Scientist: The target is UPF0102 protein AMS18_06045 from Gemmatimonadota.

Target sequence: MSLKSDPATWRDPRHRRGAAGEQVARQFLERQGWAVMSHRFRLGRLEVDLVARKGSLVSFIEVKTRSGAAFGSPLEAVTWQKKREIVRVAQGWMARFGRPEDVYRFDVIGVTMSGPVTKVTHVADAFRPGWR

Starting minibinder: DERARFEEYEQDAFDAAYLIAEALGIDFDDNAKYMKFLRKLKSKFRSTWAEKGEKFTKEDLRDVLRSAFKDVVKEKGIDLDELDKALDELFQ

In silico complex, binder last:
């Protein structure tokens, strides 16, 4: 029996539409030498699209999937609220799976699909936690 | 299979902790305090899991969460009855 507040029921339905972009981003990361540790890692209502490791570097990655109409346009900035949410999820991951030597980063990957053409833009270190 | 069950219960513990804190309006003061709480939650969950193994149940998970939040609610001036109500709603 699920908990009354089954975490699966809290997921934003629009995440399903982004699954193709997330798979492209995963494959891109793997070709670049990253090991994808988690896909859609969850903390309560919150979620981060990908968690990937390369050596001692662990990146929490938001994937933005765009149609061909957005081809060539700059990636929209991650909102302040979304940054806060990703940081909270990352803290959950760090507590459960982090190693003492791990260094953490927050990235954005934009995936733009236009017919047979796919463009991947990886913005490393796209934002920093606002700890102050 | 036992590993999968462990991972699912640990995920539930962290999800439940998020939902309980939200329901009680608990805002941890800073990231360091939040990380300390999460590490304590992990430790309590894994200690109870090591003791119970296959006998671990939802009731044990409820007890782990109650134990993890007991000091937090005391510090925040939140009644233990409010904590118990939030746990009851989540685990009914």
């Amino acid at each position: 029996m699920s908990l009354k507040s089954d975490p699966a029921t809290w997921r934003d339905p629009r995440h399903r539409r982004g699954a193709a972009g997330e798979q492209v981003a995963r494959q891109f990361l793997e070709r670049q030498g990253w090991a994808v540790m988690s896909h859609r890692f969850r903390l309560g209502r919150l979620e981060v699209d990908l968690v990937a490791r390369k050596g001692s570097l662990v990146s929490f990655i938001e994937v933005k999937t765009r149609s061909g109409a957005a081809f060539g346009s700059p990636l929209e900035a991650v909102t302040w609220q979304k940054k806060r949410e990703i940081v909270r999820v990352a803290q959950g991951w760090m507590a459960r799976f982090g190693r003492p030597e791990d260094v953490y980063r927050f990235d954005v990957i934009g995936v733009t699909m236009s017919g047979p053409v796919t463009k991947v833009t990886h913005v490393a270190d796209a934002f920093r936690p606002g700890w102050r | 299979d036992e590993r999968a069950r462990f991972e699912e219960y640990e995920q539930d513990a962290f999800d439940a902790a998020y939902l309980i804190a939200e329901a009680l309006g608990i805002d941890f003061d800073d990231n360091a305090k939040y990380m300390k709480f999460l590490r304590k939650l992990k430790s309590k969950f894994r200690s109870t899991w090591a003791e119970k193994g296959e006998k671990f149940t939802k009731e044990d998970l409820r007890d782990v969460l109650r134990s993890a939040f007991k000091d937090v609610v005391k510090e925040k001036g939140i009644d233990l009855d409010e904590l118990d109500k939030a746990l009851d709603e989540l685990f009914q």

Colleague: All structures and outcomes here are computed predictions, untested by experiment.

Scientist: The first mutant carries Glu7Gln, Phe14Trp and Leu19Gln. Binder Phe14 rests against target Leu43, Gly92, Ala95 and Arg96, while the other two only graze arginines. What happens?

Colleague: Predicted affinity falls sharply, with no reliable binding pose. Tryptophan may be too bulky here, though its effect isn't isolated.

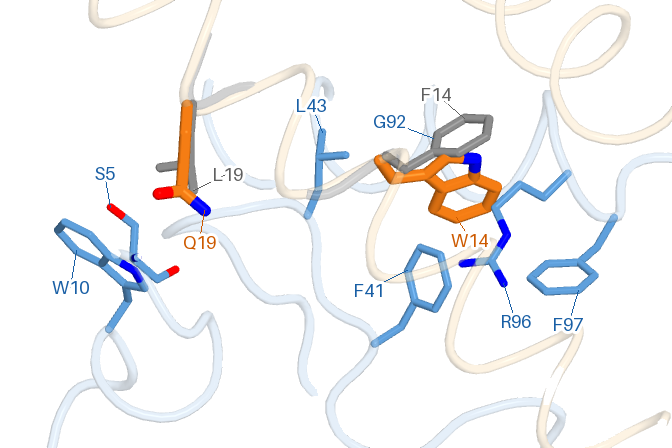
Phe14Trp and Leu19Gln near target Leu43, Gly92 and Arg96, with old side chains gray, new ones orange and target residues blue. Here and below, any dashes link polar atoms that lie close in one sampled model; some don't hold up in repeat predictions, and the text doesn't count them.

Scientist: What about Glu10Lys, Gln11Arg and Met35Asn? Binder Glu10 and Gln11 both engage target Arg96, and Met35 lies against target Gln91, Met94 and Ala95.

Colleague: Predicted affinity is far lower, and the placement is uncertain. The new positive charges probably repel that arginine, while asparagine offers less nonpolar surface than methionine.

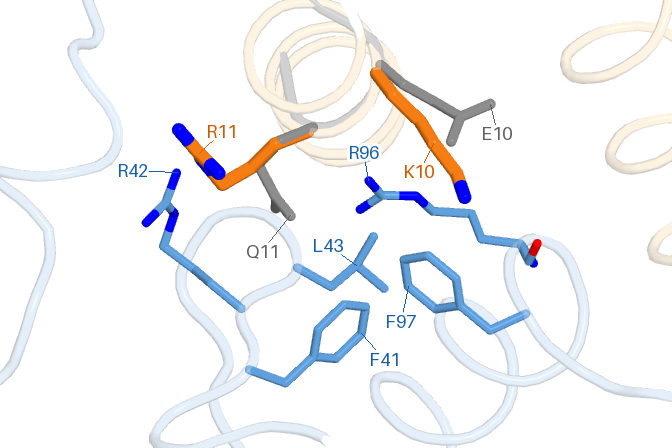
Gln11Arg and Glu10Lys beside target Arg42 and Arg96.

Scientist: Next come Tyr9Trp, Glu10Ala and Tyr34Phe. Binder Tyr9 has no stable target contact, Glu10 salt-bridges target Arg96, and Tyr34 meets target Arg88 and Gln91.

Colleague: Predicted affinity rises, making this the incumbent, the design to build on. Binder Phe34 adds contact with target Leu43, which plausibly suits a ring without a hydroxyl. Ala10 loses the salt bridge, but binder Glu7 forms one instead, perhaps compensating.

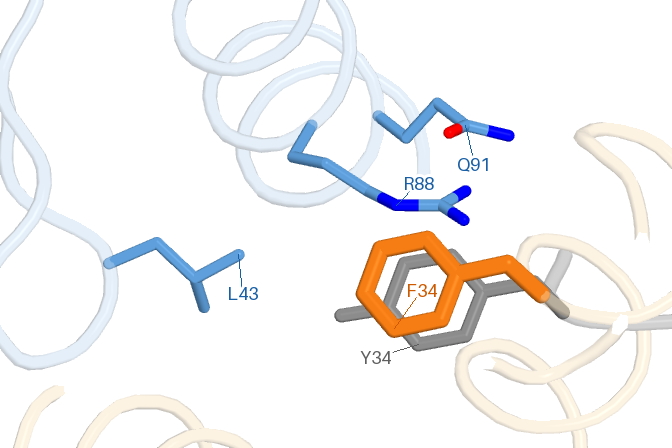
Tyr34Phe among target Leu43, Arg88 and Gln91.

Scientist: And Arg3Gln, Ala10Glu and Asp12Lys? Binder Arg3 has no steady target partner, Ala10 brushes target Arg96, and Asp12 pairs with target Lys4.

Colleague: Predicted affinity is higher, and all three carry forward into the new incumbent. Binder Glu10 regains its packing and salt bridge with target Arg96, while positions 7 and 12 lose their bridges. Binder Phe28 and Arg46 gain hydrogen bonds to target Arg88 and Arg96, respectively. The restored glutamate is a likely contributor.

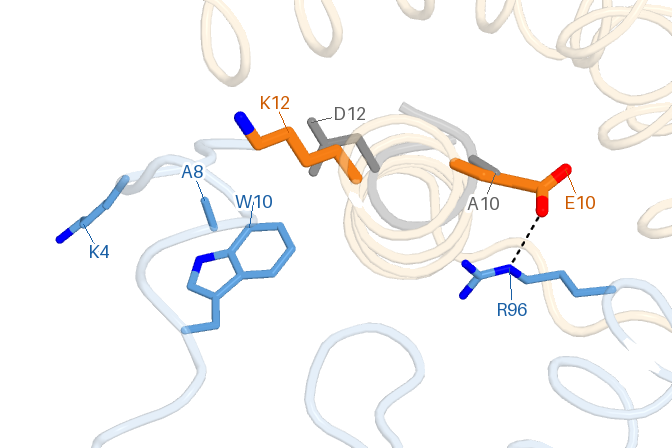
Asp12Lys and Ala10Glu with target Lys4 and Arg96.

Scientist: Take Glu10Ala, Lys12Thr and Leu90Ile. Binder Glu10 holds target Arg96, Lys12 has no lasting contact, and Leu90 skims target Leu3.

Colleague: There is a large fall in predicted affinity, and no dependable pose. Losing the salt bridge may matter, although an earlier mutant accommodates Ala10.

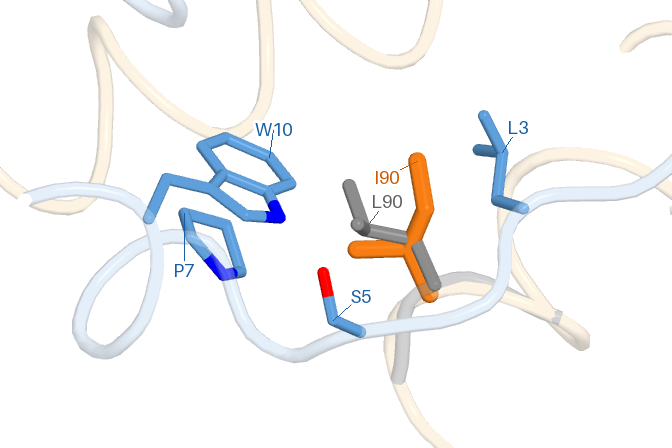
Leu90Ile near target Leu3 and Pro7.

Scientist: Suppose Glu10Ala comes with Asp29Lys and Arg39Lys. Of these binder positions, only 10 steadily touches the target, at Arg96.

Colleague: Predicted affinity is much lower, with the complex unresolved. Alanine's cost seems to depend on the surrounding sequence, perhaps on whether binder Glu7 can substitute, but the contacts don't settle that.

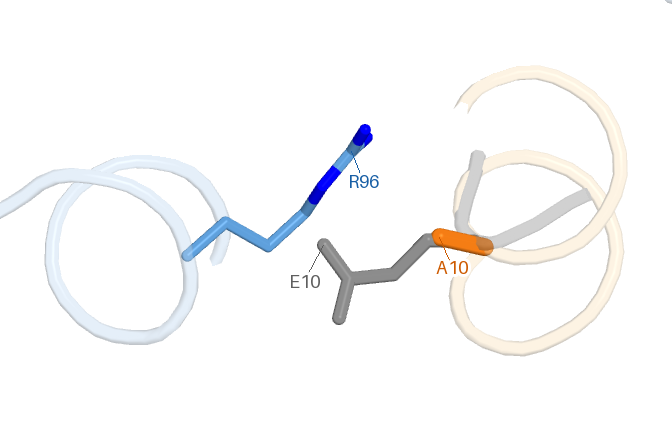
Glu10Ala beside target Arg96.

Scientist: How about Phe14Arg, Phe28Lys and Glu89Tyr? Binder Phe14 sits between target Leu43 and Arg96, Phe28's backbone hydrogen-bonds to target Arg88, and Glu89 has no regular partner.

Colleague: Predicted affinity falls steeply, and no trustworthy pose emerges. Arginine at 14 would put a charge on a largely nonpolar patch beside another arginine, a probable mismatch.

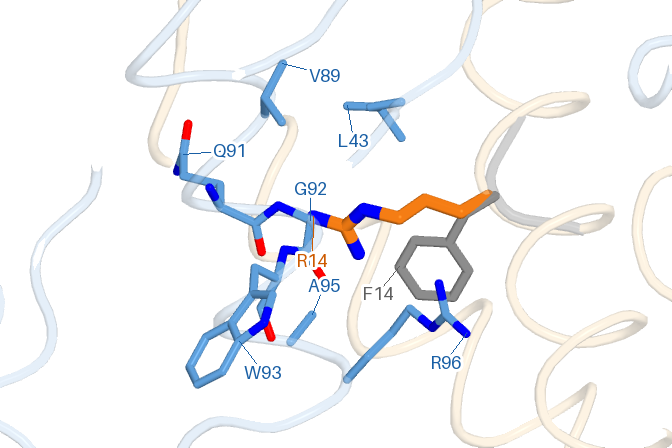
Phe14Arg among target Leu43, Ala95 and Arg96.

Scientist: Then Phe14Leu, Leu19Phe and Asn31His? Binder Phe14 covers that same patch, Leu19 leans on target Arg45, and Asn31 contacts target Gln91.

Colleague: This gives far lower predicted affinity and no clear placement. Leucine is hydrophobic but may not replace the ring's broad face. Either companion mutation could also contribute.

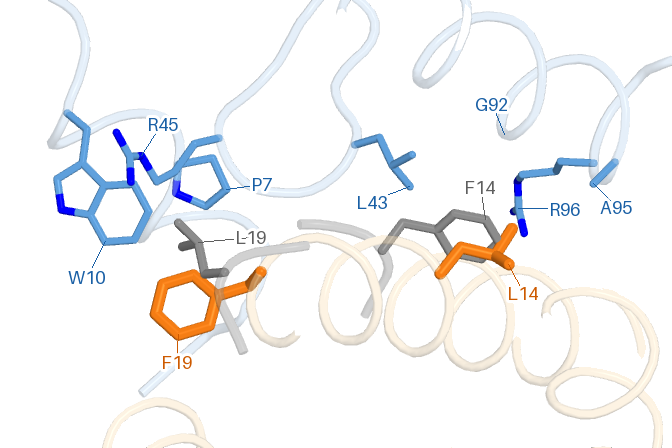
Phe14Leu and Leu19Phe with target Leu43, Arg45 and Ala95.

Scientist: Consider Lys44Leu, Ala68Leu and Glu89Asp. None of the original residues consistently touches the target.

Colleague: Predicted affinity is essentially unchanged, so the incumbent stays. The replacements make no steady target contacts either, which probably explains it. Elsewhere, binder Asn31 gains contact with target Trp131, and Phe14 loses target Gly92.

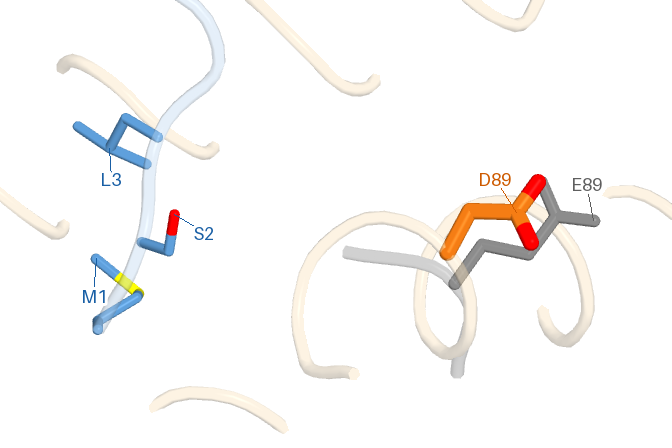
Glu89Asp with target Met1, Ser2 and Leu3.

Scientist: What of Asp15Gln, Ala23Gln and Leu90Ile? Binder Asp15 salt-bridges target Arg42 and hydrogen-bonds to target Gly44's backbone. The others have little or no target contact.

Colleague: Predicted affinity falls a long way. Binder Gln15 keeps the hydrogen bond and touches target Arg42, but a neutral amide cannot form the salt bridge. That suggests the charge matters.

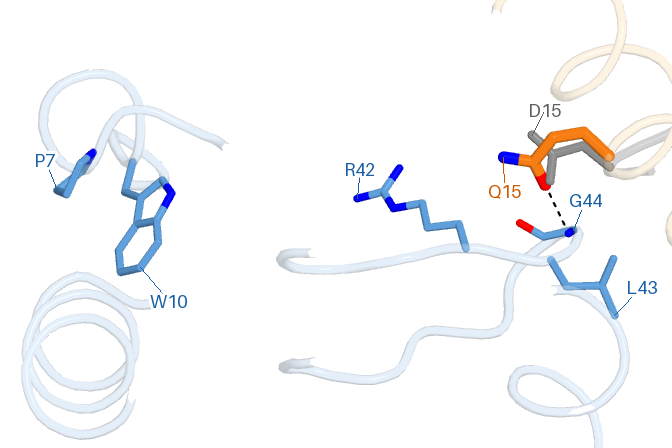
Asp15Gln beside target Arg42 and Gly44.

Scientist: Now Leu24Met, Phe34Tyr and Glu89Trp. Only binder Phe34 has stable contacts, with target Leu43, Arg88 and Gln91.

Colleague: Predicted affinity is much lower. Binder Tyr34 lacks the contact with target Leu43, as in the starting design, and the binder's loop loses bonds to target Arg84 and Arg88. This supports phenylalanine at 34, though neither direction of the swap occurs alone.

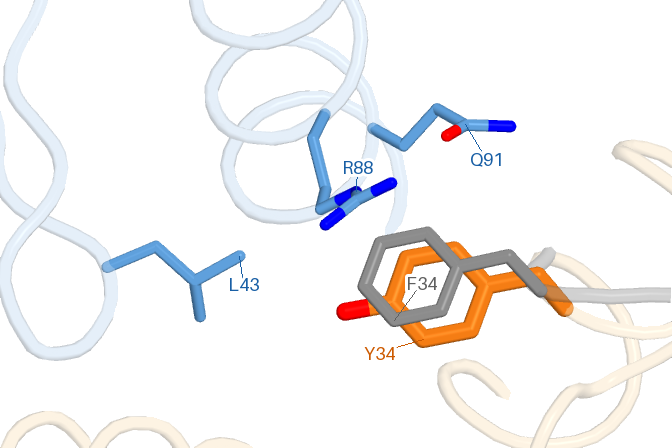
Phe34Tyr among target Leu43, Arg88 and Gln91.

Scientist: And Leu38Ala, Lys42Asp and Leu90Phe? Binder Leu38 touches target Gln91, Lys42 hydrogen-bonds to target Ala95's backbone, and Leu90 grazes target Leu3.

Colleague: A steep fall in predicted affinity follows, without a credible pose. Alanine probably leaves a gap, and aspartate cannot donate lysine's hydrogen bond.

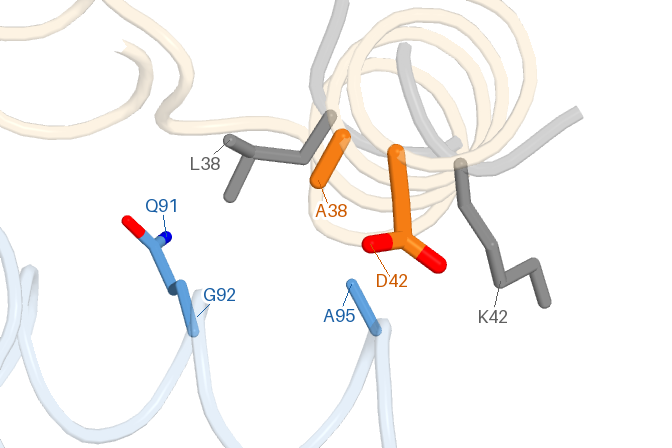
Leu38Ala and Lys42Asp near target Gln91 and Ala95.

Scientist: What do Asp15Gly, Tyr18Leu and Ala86Phe do? Binder Asp15 holds target Arg42 and Gly44, Tyr18 covers target Leu43, Gly44 and Leu46, and Ala86 has no steady contact.

Colleague: They leave predicted affinity far lower. Binder Leu18 still reaches both leucines but loses target Gly44, which Gly15 hardly meets. The missing aspartate bonds are a likely cause, and glycine may also loosen the helix.

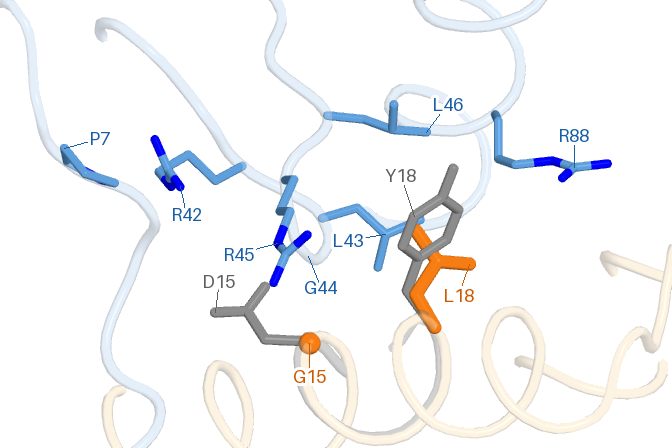
Tyr18Leu and Asp15Gly with target Arg42, Leu43, Gly44 and Leu46.

Scientist: Try Glu7Asp, Tyr18Asn and Leu19Glu. Binder Glu7's backbone bonds to target Arg96, while Tyr18 and Leu19 together cover target Leu43 through Leu46.

Colleague: Predicted affinity falls heavily, and the binding mode is unclear. Polar replacements at 18 and 19 presumably strip away hydrophobic cover for that stretch.

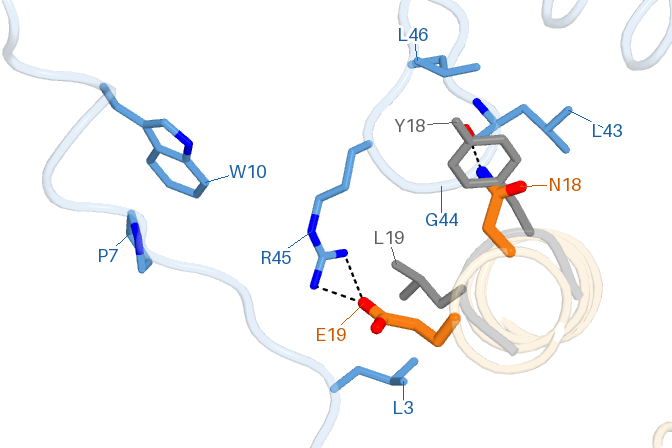
Tyr18Asn and Leu19Glu near target Leu43, Arg45 and Leu46.

Scientist: How do Glu7Leu, Phe14Tyr and Phe34Glu fare? Binder Glu7 has that backbone bond, and both rings touch target Leu43 and the target helix.

Colleague: Predicted affinity is far lower, with no convincing pose. A hydroxyl at 14 and a charge at 34 may both be costly to bury against leucine.

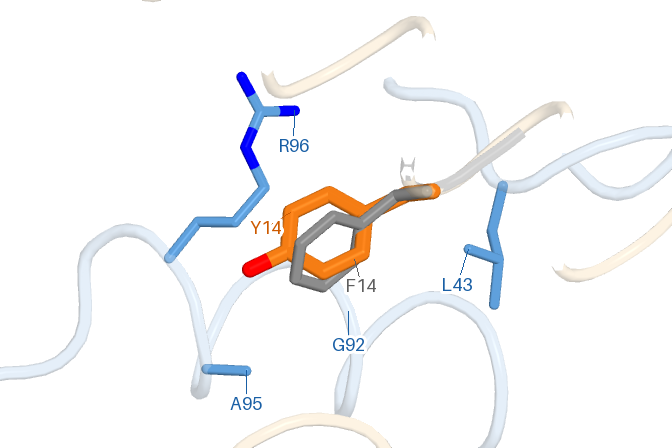
Phe14Tyr among target Leu43, Gly92, Ala95 and Arg96.

Scientist: Next are Glu7Lys, Glu22Leu and Glu89Gln. Binder Glu7 adjoins target Arg96, Glu22 salt-bridges target Arg45, and Glu89 lacks a stable partner.

Colleague: Predicted affinity falls sharply, leaving the pose in doubt. Leucine cannot keep the salt bridge, and a less negative binder probably suits this arginine-rich surface poorly.

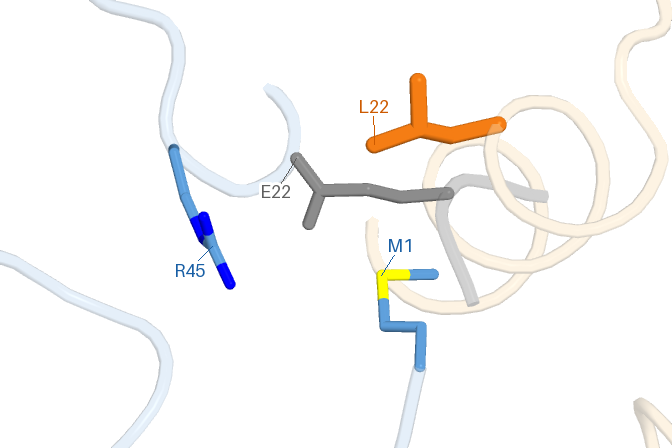
Glu22Leu with target Met1 and Arg45.

Scientist: What about Asp15Glu, Tyr18Asn and Asp30Tyr? Binder Asp15 and Tyr18 meet the target around Gly44, and Asp30 lightly touches target Arg88.

Colleague: Much lower predicted affinity results, with no settled placement. Glutamate keeps the charge but may reach too far, while asparagine gives up the aromatic surface.

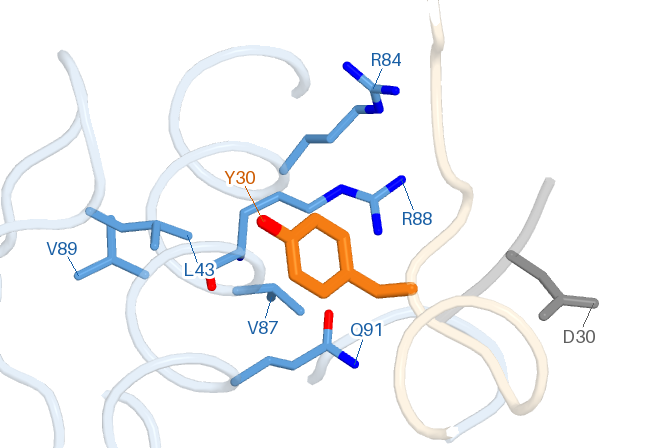
Asp30Tyr near target Arg84, Val87 and Arg88.

Scientist: And Leu19Val, Phe28Glu and Leu38Asn? The original residues contact target Arg45, Arg88 and Gln91, respectively, Phe28 through its backbone.

Colleague: Predicted affinity falls greatly, and no reliable complex appears. All three remove nonpolar bulk, which could weaken the interface or the binder's own fold.

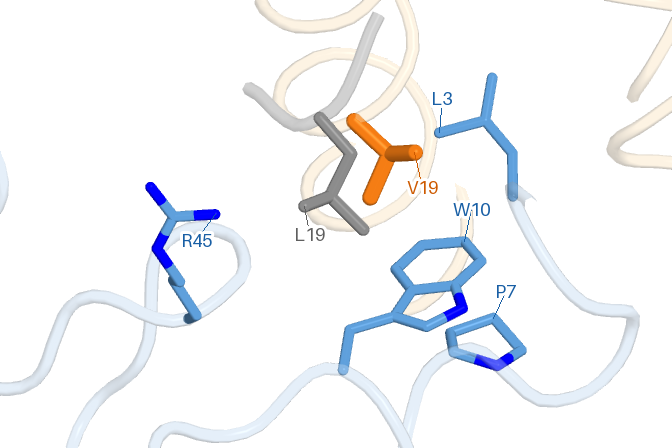
Leu19Val near target Pro7, Trp10 and Arg45.

Scientist: Consider Glu10Phe, Asp15His and Glu22Ile. These binder acids pair with target Arg96, Arg42 and Arg45, respectively.

Colleague: Predicted affinity is far lower, and the pose is undetermined. None of the replacements is negatively charged, so lost salt bridges are the likely reason.

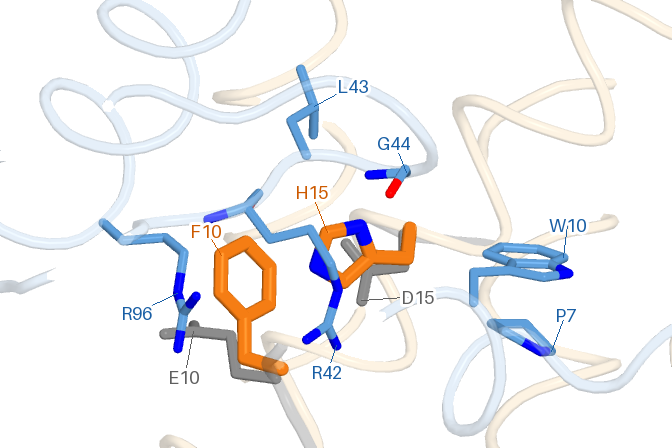
Asp15His and Glu10Phe with target Arg42, Gly44 and Arg96.

Scientist: Which design is best overall?

Colleague: The incumbent from the fourth mutant, whose predicted affinity is far higher than the starting design's and whose interface is modelled with confidence. Its net mutations are Arg3Gln, Tyr9Trp, Asp12Lys and Tyr34Phe. Only Phe34 among these steadily touches the target, so direct contacts may not explain the whole gain.

Final sequence: DEQARFEEWEQKAFDAAYLIAEALGIDFDDNAKFMKFLRKLKSKFRSTWAEKGEKFTKEDLRDVLRSAFKDVVKEKGIDLDELDKALDELFQ

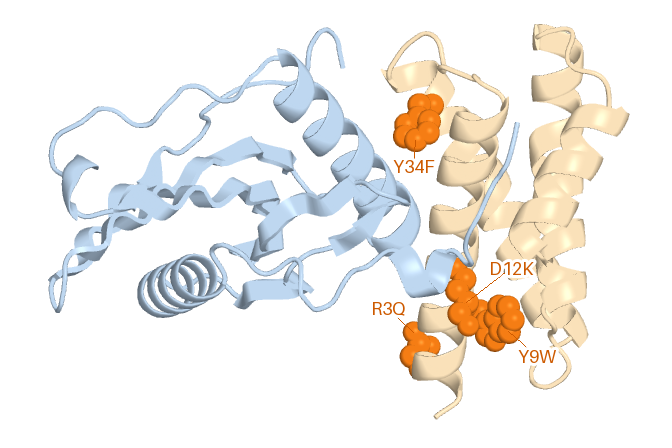
The final complex, with the target pale blue, the binder pale orange and side chains that differ from the start as orange spheres.

Scientist: So what does this target want from a binder?

Colleague: The predictions favor two helices presenting a hydrophobic centre bordered by acids. In the centre, binder Phe14 and Phe34 span target Leu43 and the helix carrying target Arg88 to Arg96. Binder Tyr18 lays a ring over target Leu43, Gly44 and Leu46, with Leu19, Met35 and Leu38 of the binder adding nonpolar packing.

Around them, binder Glu10 pairs with target Arg96, Asp15 with target Arg42, Glu22 with target Arg45, and Asp27 with target Arg84 and Arg88. Binder Lys42 and Arg46 supply long hydrogen-bond donors for the target backbone at Ala95 and Arg96.

Because the mutations come in groups, each single-position preference is an inference. Still, the predictions favor keeping phenylalanine at 14 and 34, and argue against shrinking Tyr18, making the hydrophobic contacts polar, or removing the acids that face the target's arginines.